Side-chain swaps in a minibinder against a TUG ubiquitin-like domain-containing protein

The target is a TUG ubiquitin-like domain-containing protein from Onchocercidae.

Target sequence: MNSVTVICPNSRRCVVKVTPSTQLRKILEEACLKQGFDISTHHLKHQNHTLDLALPFRLTGLPNNATVEMVQSTNVVGGVPVQIHIALQVCL

Starting binder sequence: QRFILSIEKVTVTVAPEEAFLIEQINSKADSLQTAVNEGDKDETRENLDQILELIEFLLKKTDNEELKRILREMIKLFEEFKKIFLS

A model of the two together, with the target as the first chain:
Amino acid sequence: MNSVTVICPNSRRCVVKVTPSTQLRKILEEACLKQGFDISTHHLKHQNHTLDLALPFRLTGLPNNATVEMVQSTNVVGGVPVQIHIALQVCL
Amino acid sequence: QRFILSIEKVTVTVAPEEAFLIEQINSKADSLQTAVNEGDKDETRENLDQILELIEFLLKKTDNEELKRILREMIKLFEEFKKIFLS
Repeated sequence: MNSVTVICPNSRRCVVKVTPSTQLRKILEEACLKQGFDISTHHLKHQNHTLDLALPFRLTGLPNNATVEMVQSTNVVGGVPVQIHIALQVCL
Repeated sequence: QRFILSIEKVTVTVAPEEAFLIEQINSKADSLQTAVNEGDKDETRENLDQILELIEFLLKKTDNEELKRILREMIKLFEEFKKIFLS
């Protein structure tokens, strides 16, 4: 059984059961319903990364029993610089 | 002879949720190298398929033309690798 723990703004923890195909939006919805938060004003973060709510759990790379944070959404977010670095070497 | 697939180290400005996915792609690429070095073809295919799935997810969602160009080049290179190494 796979699950994700959501840390809510009130510091309470909500454990949500997931399958590999569960979208993160569903996780947020369940935590919001259980703890009394408005889904339209909240989003999910993991280790200071904003998570895409359309992403299925299997593509997040999160381990079983991972912890994510429910945080209140802000209106303005600028772009984030990221590095793409891929090098693959194969001996034939 | 060595087959080398590389994308130059490139810094691109993206939306916050795109940053997470790019970091996952980078991480999976490292896992792919390890699987290739160990000769584990099943793990190699699994990592490669996950990388391509992440790239396709981003490509469908992003409005960033610079990121789209990079993602398309990555698809081309990884599909070439797949044909050469896993066929």

All structures and binding effects here are computed predictions, not measurements.

1. Q: The starting design is the first reference for comparison. Its Phe20, in helix 1, packs against target His49, Leu51, Leu55 and Thr60. How would binding shift with Phe20→Gln? A: It would likely weaken. The variant cannot be placed reliably on the target, so its contacts are unknown. A polar amide is probably a poor substitute for a broad ring on this partly hydrophobic patch.

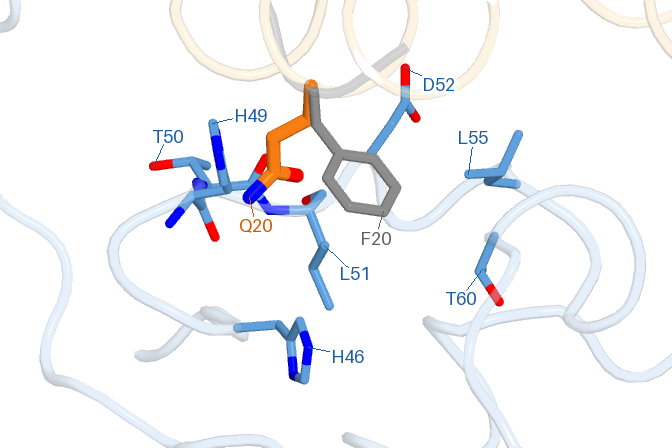
Phe20→Gln laid onto the reference pose, with the old side chain gray, the new one orange and target residues, including His49, Leu51, Leu55 and Thr60, blue. Each close-up shows one of several predicted models, with close polar atoms joined by dashes; some don't hold up in repeat predictions, and the text doesn't count them.

2. Q: Binder Pro16, in helix 1, rests against target Val80. Should Pro16→Tyr be expected to boost binding? A: No, expect little change. Tyrosine keeps that contact and also reaches target Val76, but extra contact need not bring extra benefit. Pro16 stays.

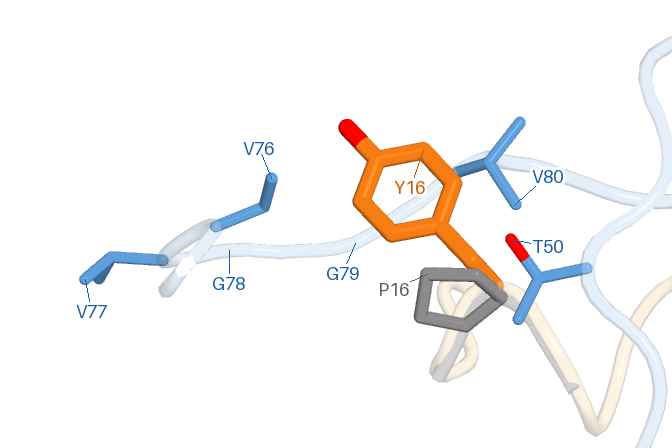
Pro16→Tyr near target Val76, Val77 and Val80.

3. Q: Val10, in the binder's strand, forms a backbone hydrogen bond with target Ile84. What happens to binding after Val10→Ile? A: Predicted binding stays put. The bond survives, as suits another β-branched residue that favors strands, though binder Thr11 loses its packing against target Pro81. The reference is unchanged.

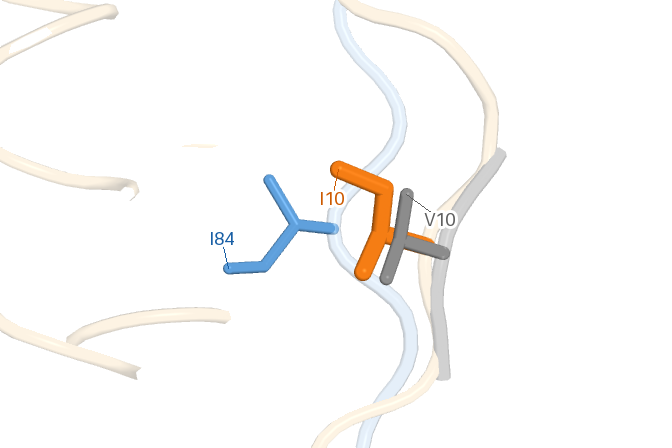
Val10→Ile beside target Ile84.

4. Q: The binder's terminal Gln1 and strand residue Ile7 pair backbone to backbone with target Leu92 and Ile86, respectively. Its Asn26, in helix 1, hydrogen-bonds to the backbone of target Gln83 and His85 and packs against the latter. How would binding shift with Gln1→Arg, Ile7→Met and Asn26→Phe together? A: It would likely weaken, and none is kept. No dependable pose emerges. Phenylalanine cannot make asparagine's side-chain hydrogen bonds, which may matter, but the three effects cannot be separated.

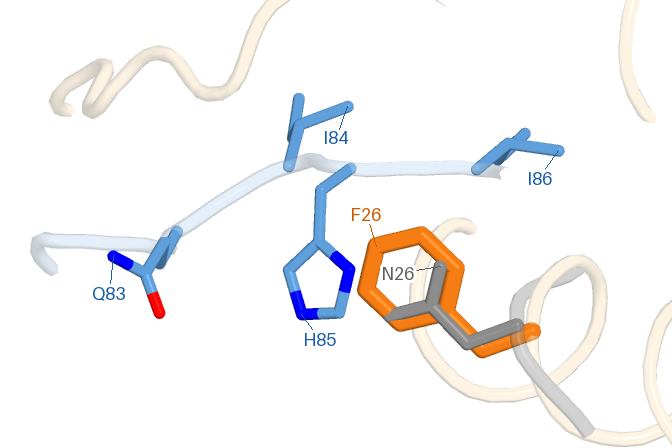
Asn26→Phe near target Gln83, Ile84, His85 and Ile86.

5. Q: Binder Met74, in helix 3, lies against target Ile86. Should Met74→Ile boost binding? A: No, expect about the same. Isoleucine still meets Ile86, suggesting that either hydrophobic side chain serves. Binder Leu5, Thr11 and Lys61 lose packing against target Leu88, Pro81 and Asp52, respectively, at no evident net cost. Met74 stays.

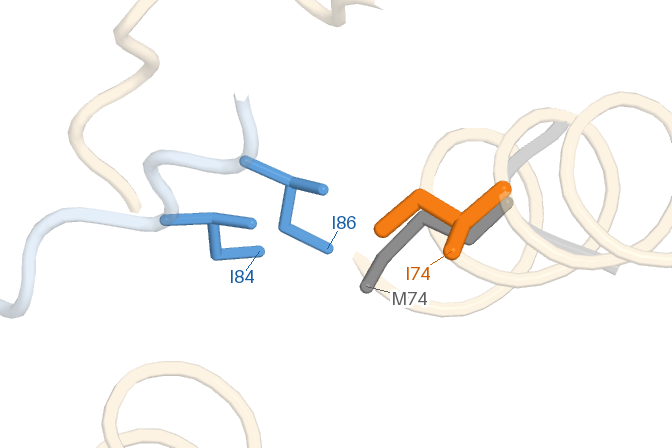
Met74→Ile beside target Ile84 and Ile86.

6. Q: Binder Leu67, in helix 3, only grazes target Ile84. What happens with Leu67→Tyr? A: Predicted binding decreases, so leucine stays. The variant's placement is uncertain, and so faint a contact does not explain the loss. The larger ring might disturb the binder's own packing.

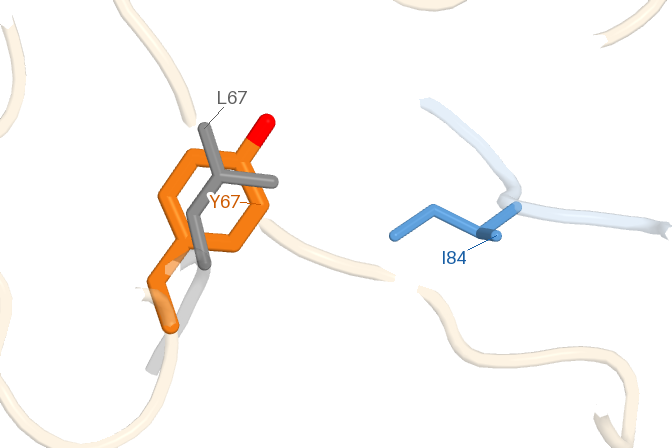
Leu67→Tyr near target Ile84.

7. Q: Binder Leu21, in helix 1, packs against target Leu55. How would binding shift with Leu21→Met? A: It would likely weaken, and the swap is dropped. There is no trustworthy pose to inspect. Both residues are hydrophobic, so leucine's branched shape may fit here better than a longer, more flexible chain.

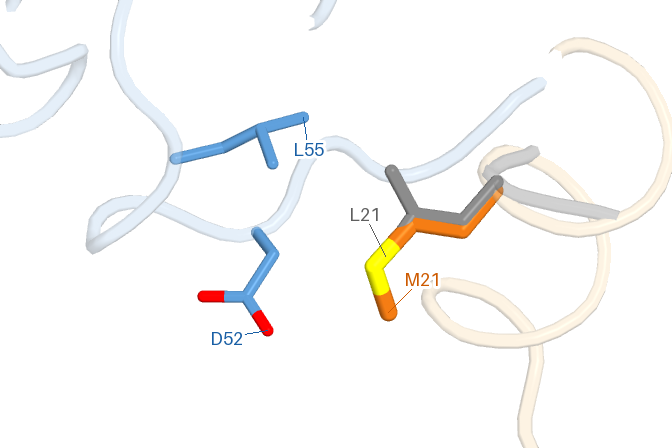
Leu21→Met near target Asp52 and Leu55.

8. Q: In the binder's helix 1, Glu23 brushes target His49, while Gln33 packs against target Leu88 and hydrogen-bonds to the Gln89 backbone. In helix 2, Glu53 forms a salt bridge with target Arg58 and leans on Leu59. Should Glu23→Asn, Gln33→Phe and Glu53→Val together boost binding? A: No, expect a decline. The complex is too uncertain to read. The new side chains cannot supply that hydrogen bond or salt bridge, a plausible cost, though no single swap can be blamed. The reference stands.

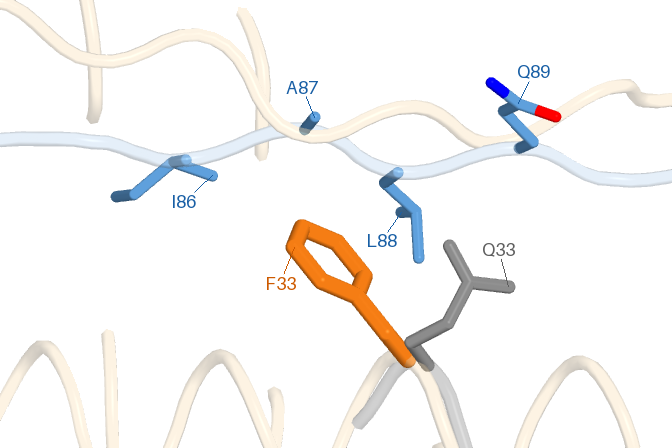
Gln33→Phe laid onto the reference pose near target Leu88 and Gln89.

9. Q: Ser6, in the binder's strand, lightly touches target Ile86 and Ala87. What happens with Ser6→Glu? A: Modelled binding holds steady. The longer side chain packs against Ala87 but gains no salt bridge, which may be why it adds little. Ser6 stays.

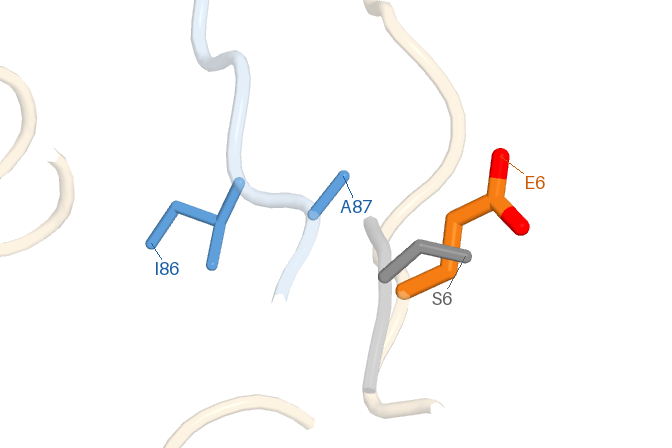
Ser6→Glu beside target Ile86 and Ala87.

10. Q: Binder Lys61, in helix 2, packs against target Asp52 and forms a salt bridge with it. How would binding shift with Lys61→Arg? A: It would probably strengthen, and this variant becomes the reference. Arginine makes the same kinds of contact, so any advantage may lie in geometry: its flat guanidinium group can offer a carboxylate paired hydrogen bonds.

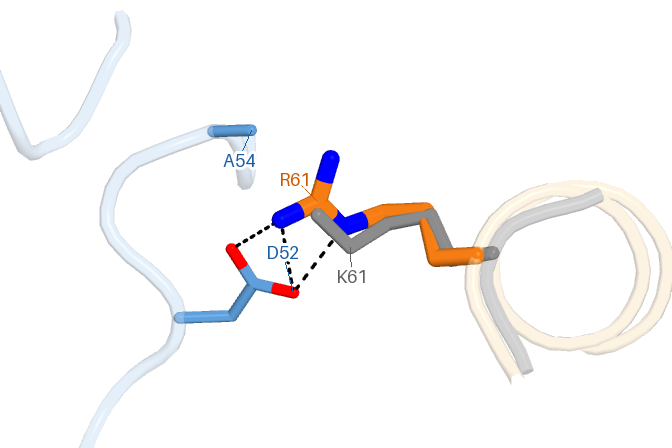
Lys61→Arg near target Asp52 and Ala54.

11. Q: Binder Arg61 now holds the salt bridge to target Asp52. Should Arg61→Trp boost binding? A: No, expect a steep decline. No reliable pose is found. Tryptophan is bulky and neutral, so it probably forfeits the charge pairing that both lysine and arginine provide. Arg61 stays.

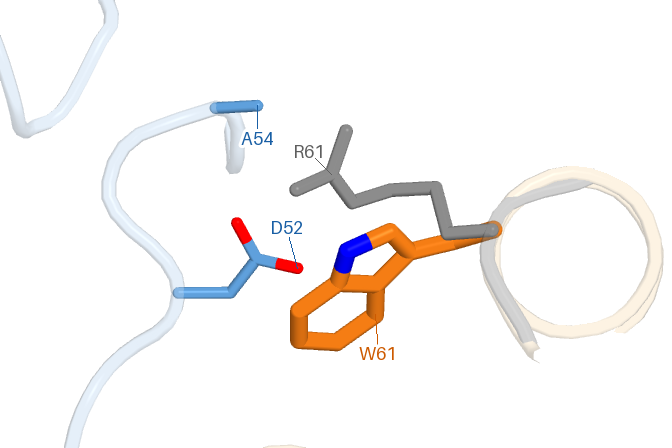
Arg61→Trp laid onto the reference pose near target Asp52 and Ala54.

12. Q: Glu8, in the binder's strand, has only marginal contact with target Ile84. What happens with Glu8→Gln? A: Predicted binding stays put. Glutamine's contact is just as faint, suggesting that the charge here matters little to the interface. Glu8 stays.

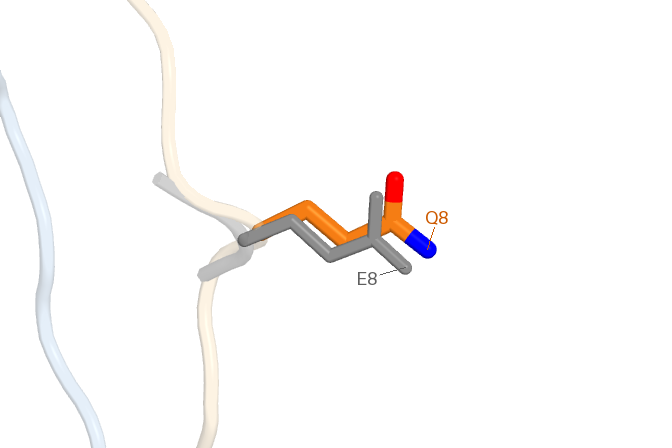
Glu8→Gln, with no target residue close enough to be drawn.

13. Q: Binder Phe20 covers the patch around target Leu51, binder Asn37 in helix 1 skims target Gln89, and binder Arg61 pairs with target Asp52. How would binding shift with Phe20→Met, Asn37→Val and Arg61→Phe? A: It would likely weaken greatly, and all three are dropped. The new contacts cannot be assigned. Losing the charge at position 61 could account for much of this, given trial 11, but the other swaps may contribute.

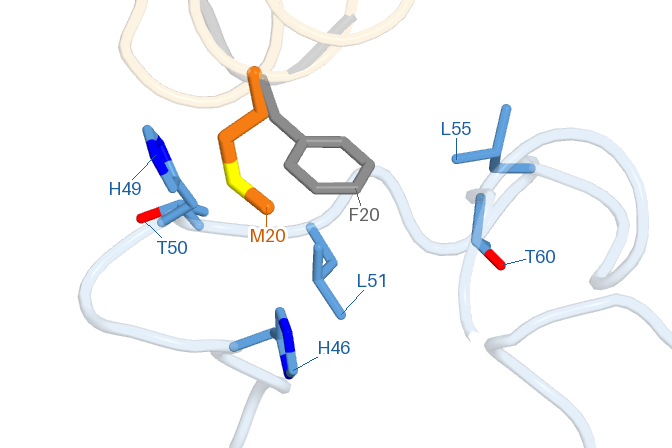
Phe20→Met laid onto the reference pose near target His49, Leu51, Leu55 and Thr60.

14. Q: Binder Phe20 sits on that same patch, and binder Asn26 bonds to the target backbone at Gln83 and His85. Binder Phe57, in helix 2, lies over target Ala54 and Leu55. Should Phe20→Tyr, Asn26→His and Phe57→Asp boost binding? A: No, expect a decline. The model settles on no convincing pose. Aspartate would put a negative charge by a hydrophobic surface and near target Asp52, which looks unfavorable, but its effect is not isolated. The reference stands.

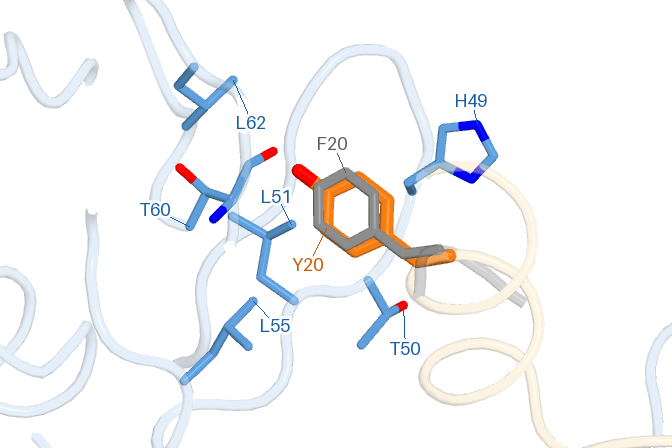
Phe20→Tyr laid onto the reference pose near target His49, Leu51, Leu55 and Thr60.

15. Q: In the binder's strand, Ile4 grazes target Leu88 and Gln89, and Val10 pairs with target Ile84. In helix 1, Ala19 packs against target Val80. What happens with Ile4→Asn, Val10→Ile and Ala19→Val? A: Predicted binding increases, and all three join Arg61 in the reference. Each position keeps its partners, so the contacts do not explain the gain. Val10→Ile alone changes little in trial 3, which points to the other swaps or to the combination. Valine may fill the space beside Val80 better, and asparagine may suit a lightly engaged site.

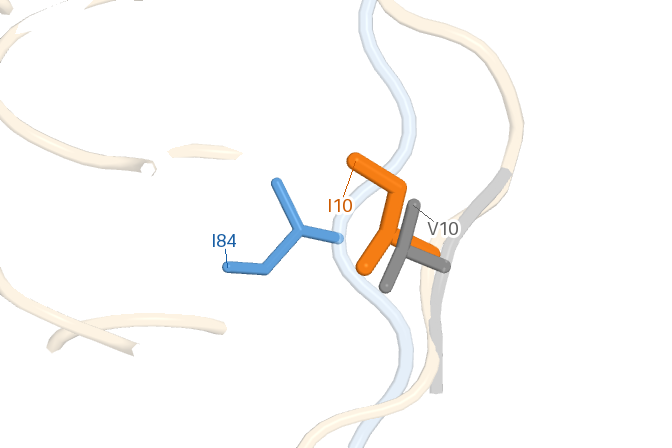
Val10→Ile, one of the three swaps, beside target Ile84.

16. Q: Ile7, in the binder's strand, makes a backbone hydrogen bond with target Ile86. How would binding shift with Ile7→Val? A: It would probably not shift. The bond persists, and binder Gln1 gains packing against target Leu92. Either β-branched residue seems able to support the strand. Ile7 stays.

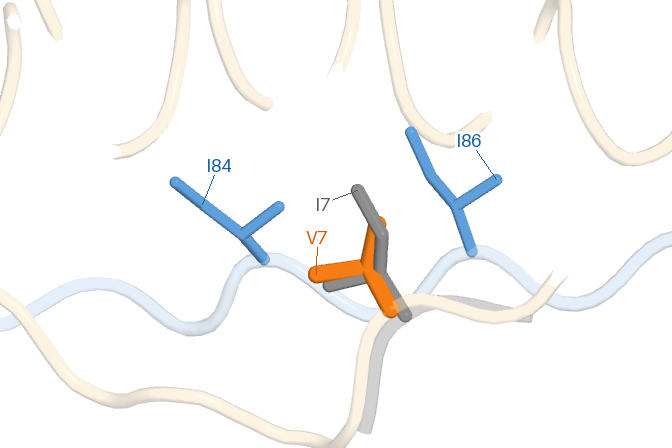
Ile7→Val near target Ile84 and Ile86.

17. Q: Binder Ala29, in helix 1, rests against target Ile86. Should Ala29→Thr boost binding? A: Yes, a boost is likely, and this becomes the reference. Threonine packs against target His85 instead, and the strand pairing slides by one residue. Binder Asn4 and Ser6 take over the backbone bonds to target Val90 and Leu88 from binder Phe3 and Leu5. Leu5 now packs against target Gln89, and binder Gln1 loses its bond to target Leu92. The gain may owe as much to this rearrangement as to threonine's own contact.

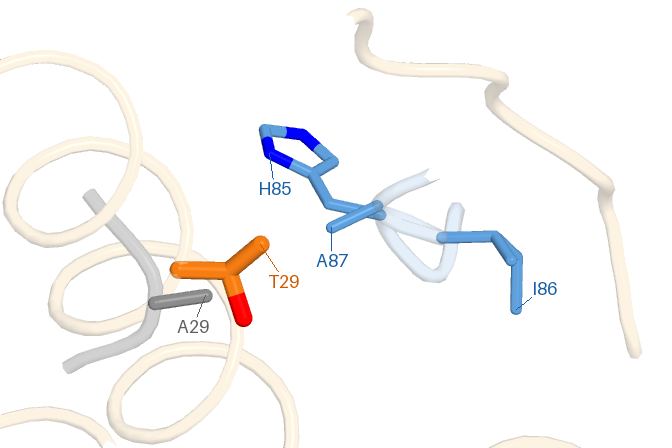
Ala29→Thr near target His85, Ile86 and Ala87.

18. Q: Binder Glu17, in helix 1, packs against target Asp52. What happens with Glu17→Ser? A: Predicted binding decreases, so Glu17 stays. Serine leaves Asp52 and only brushes target Thr50, while binder Ile22 gains contact with target Ile84. Glutamate's reach probably supplies useful packing, even beside another acidic residue.

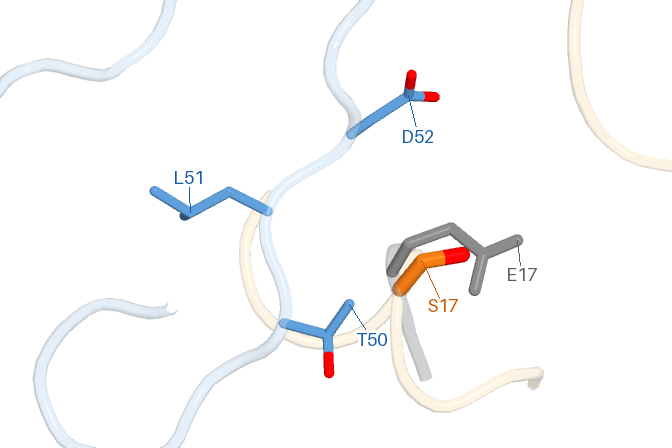
Glu17→Ser near target Thr50, Leu51 and Asp52.

The best design overall comes from trial 17 and carries Ile4→Asn, Val10→Ile, Ala19→Val, Ala29→Thr and Lys61→Arg. Its predicted binding is far better than the starting design's, and its interface is modelled with confidence.

Final binder sequence: QRFNLSIEKITVTVAPEEVFLIEQINSKTDSLQTAVNEGDKDETRENLDQILELIEFLLKRTDNEELKRILREMIKLFEEFKKIFLS

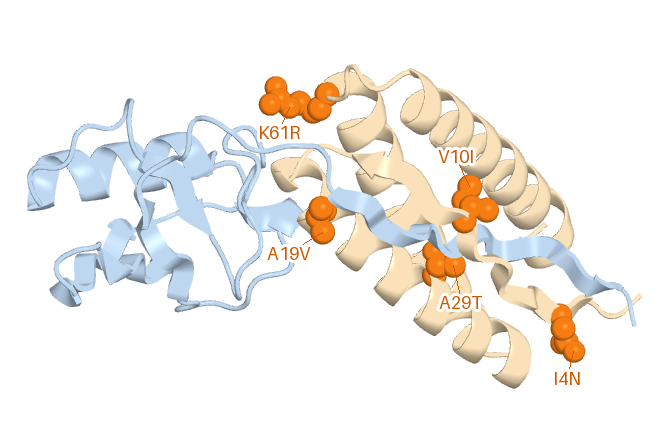
The whole final complex, with the target pale blue, the binder pale orange and side chains that differ from the start as orange spheres.

What does this target want from a binder? The predictions favor a strand that pairs with the target's Val80 to Val90 stretch, here through the backbone of binder positions 4, 6, 8, 10, 12 and 14. Valine and isoleucine both serve at positions 7 and 10. Alongside, the binder's hydrophobic Val19, Ile22, Ile70 and Met74 cover target Val80, Val82, Ile84 and Ile86. Binder Asn26 adds hydrogen bonds to the target backbone, and threonine is favored over alanine at 29, next to target His85.

At the target's His49 to Thr60 patch, the predictions favor a binder with phenylalanine at 20, leucine at 21, glutamate over serine at 17, and a positive charge at 61, preferably arginine, facing target Asp52. Binder Phe57 and the salt bridge from binder Glu53 to target Arg58 also look worth keeping, though they are changed only in combinations. The predictions argue most strongly against a neutral aromatic at 61, and also against glutamine at 20, methionine at 21 and tyrosine at 67.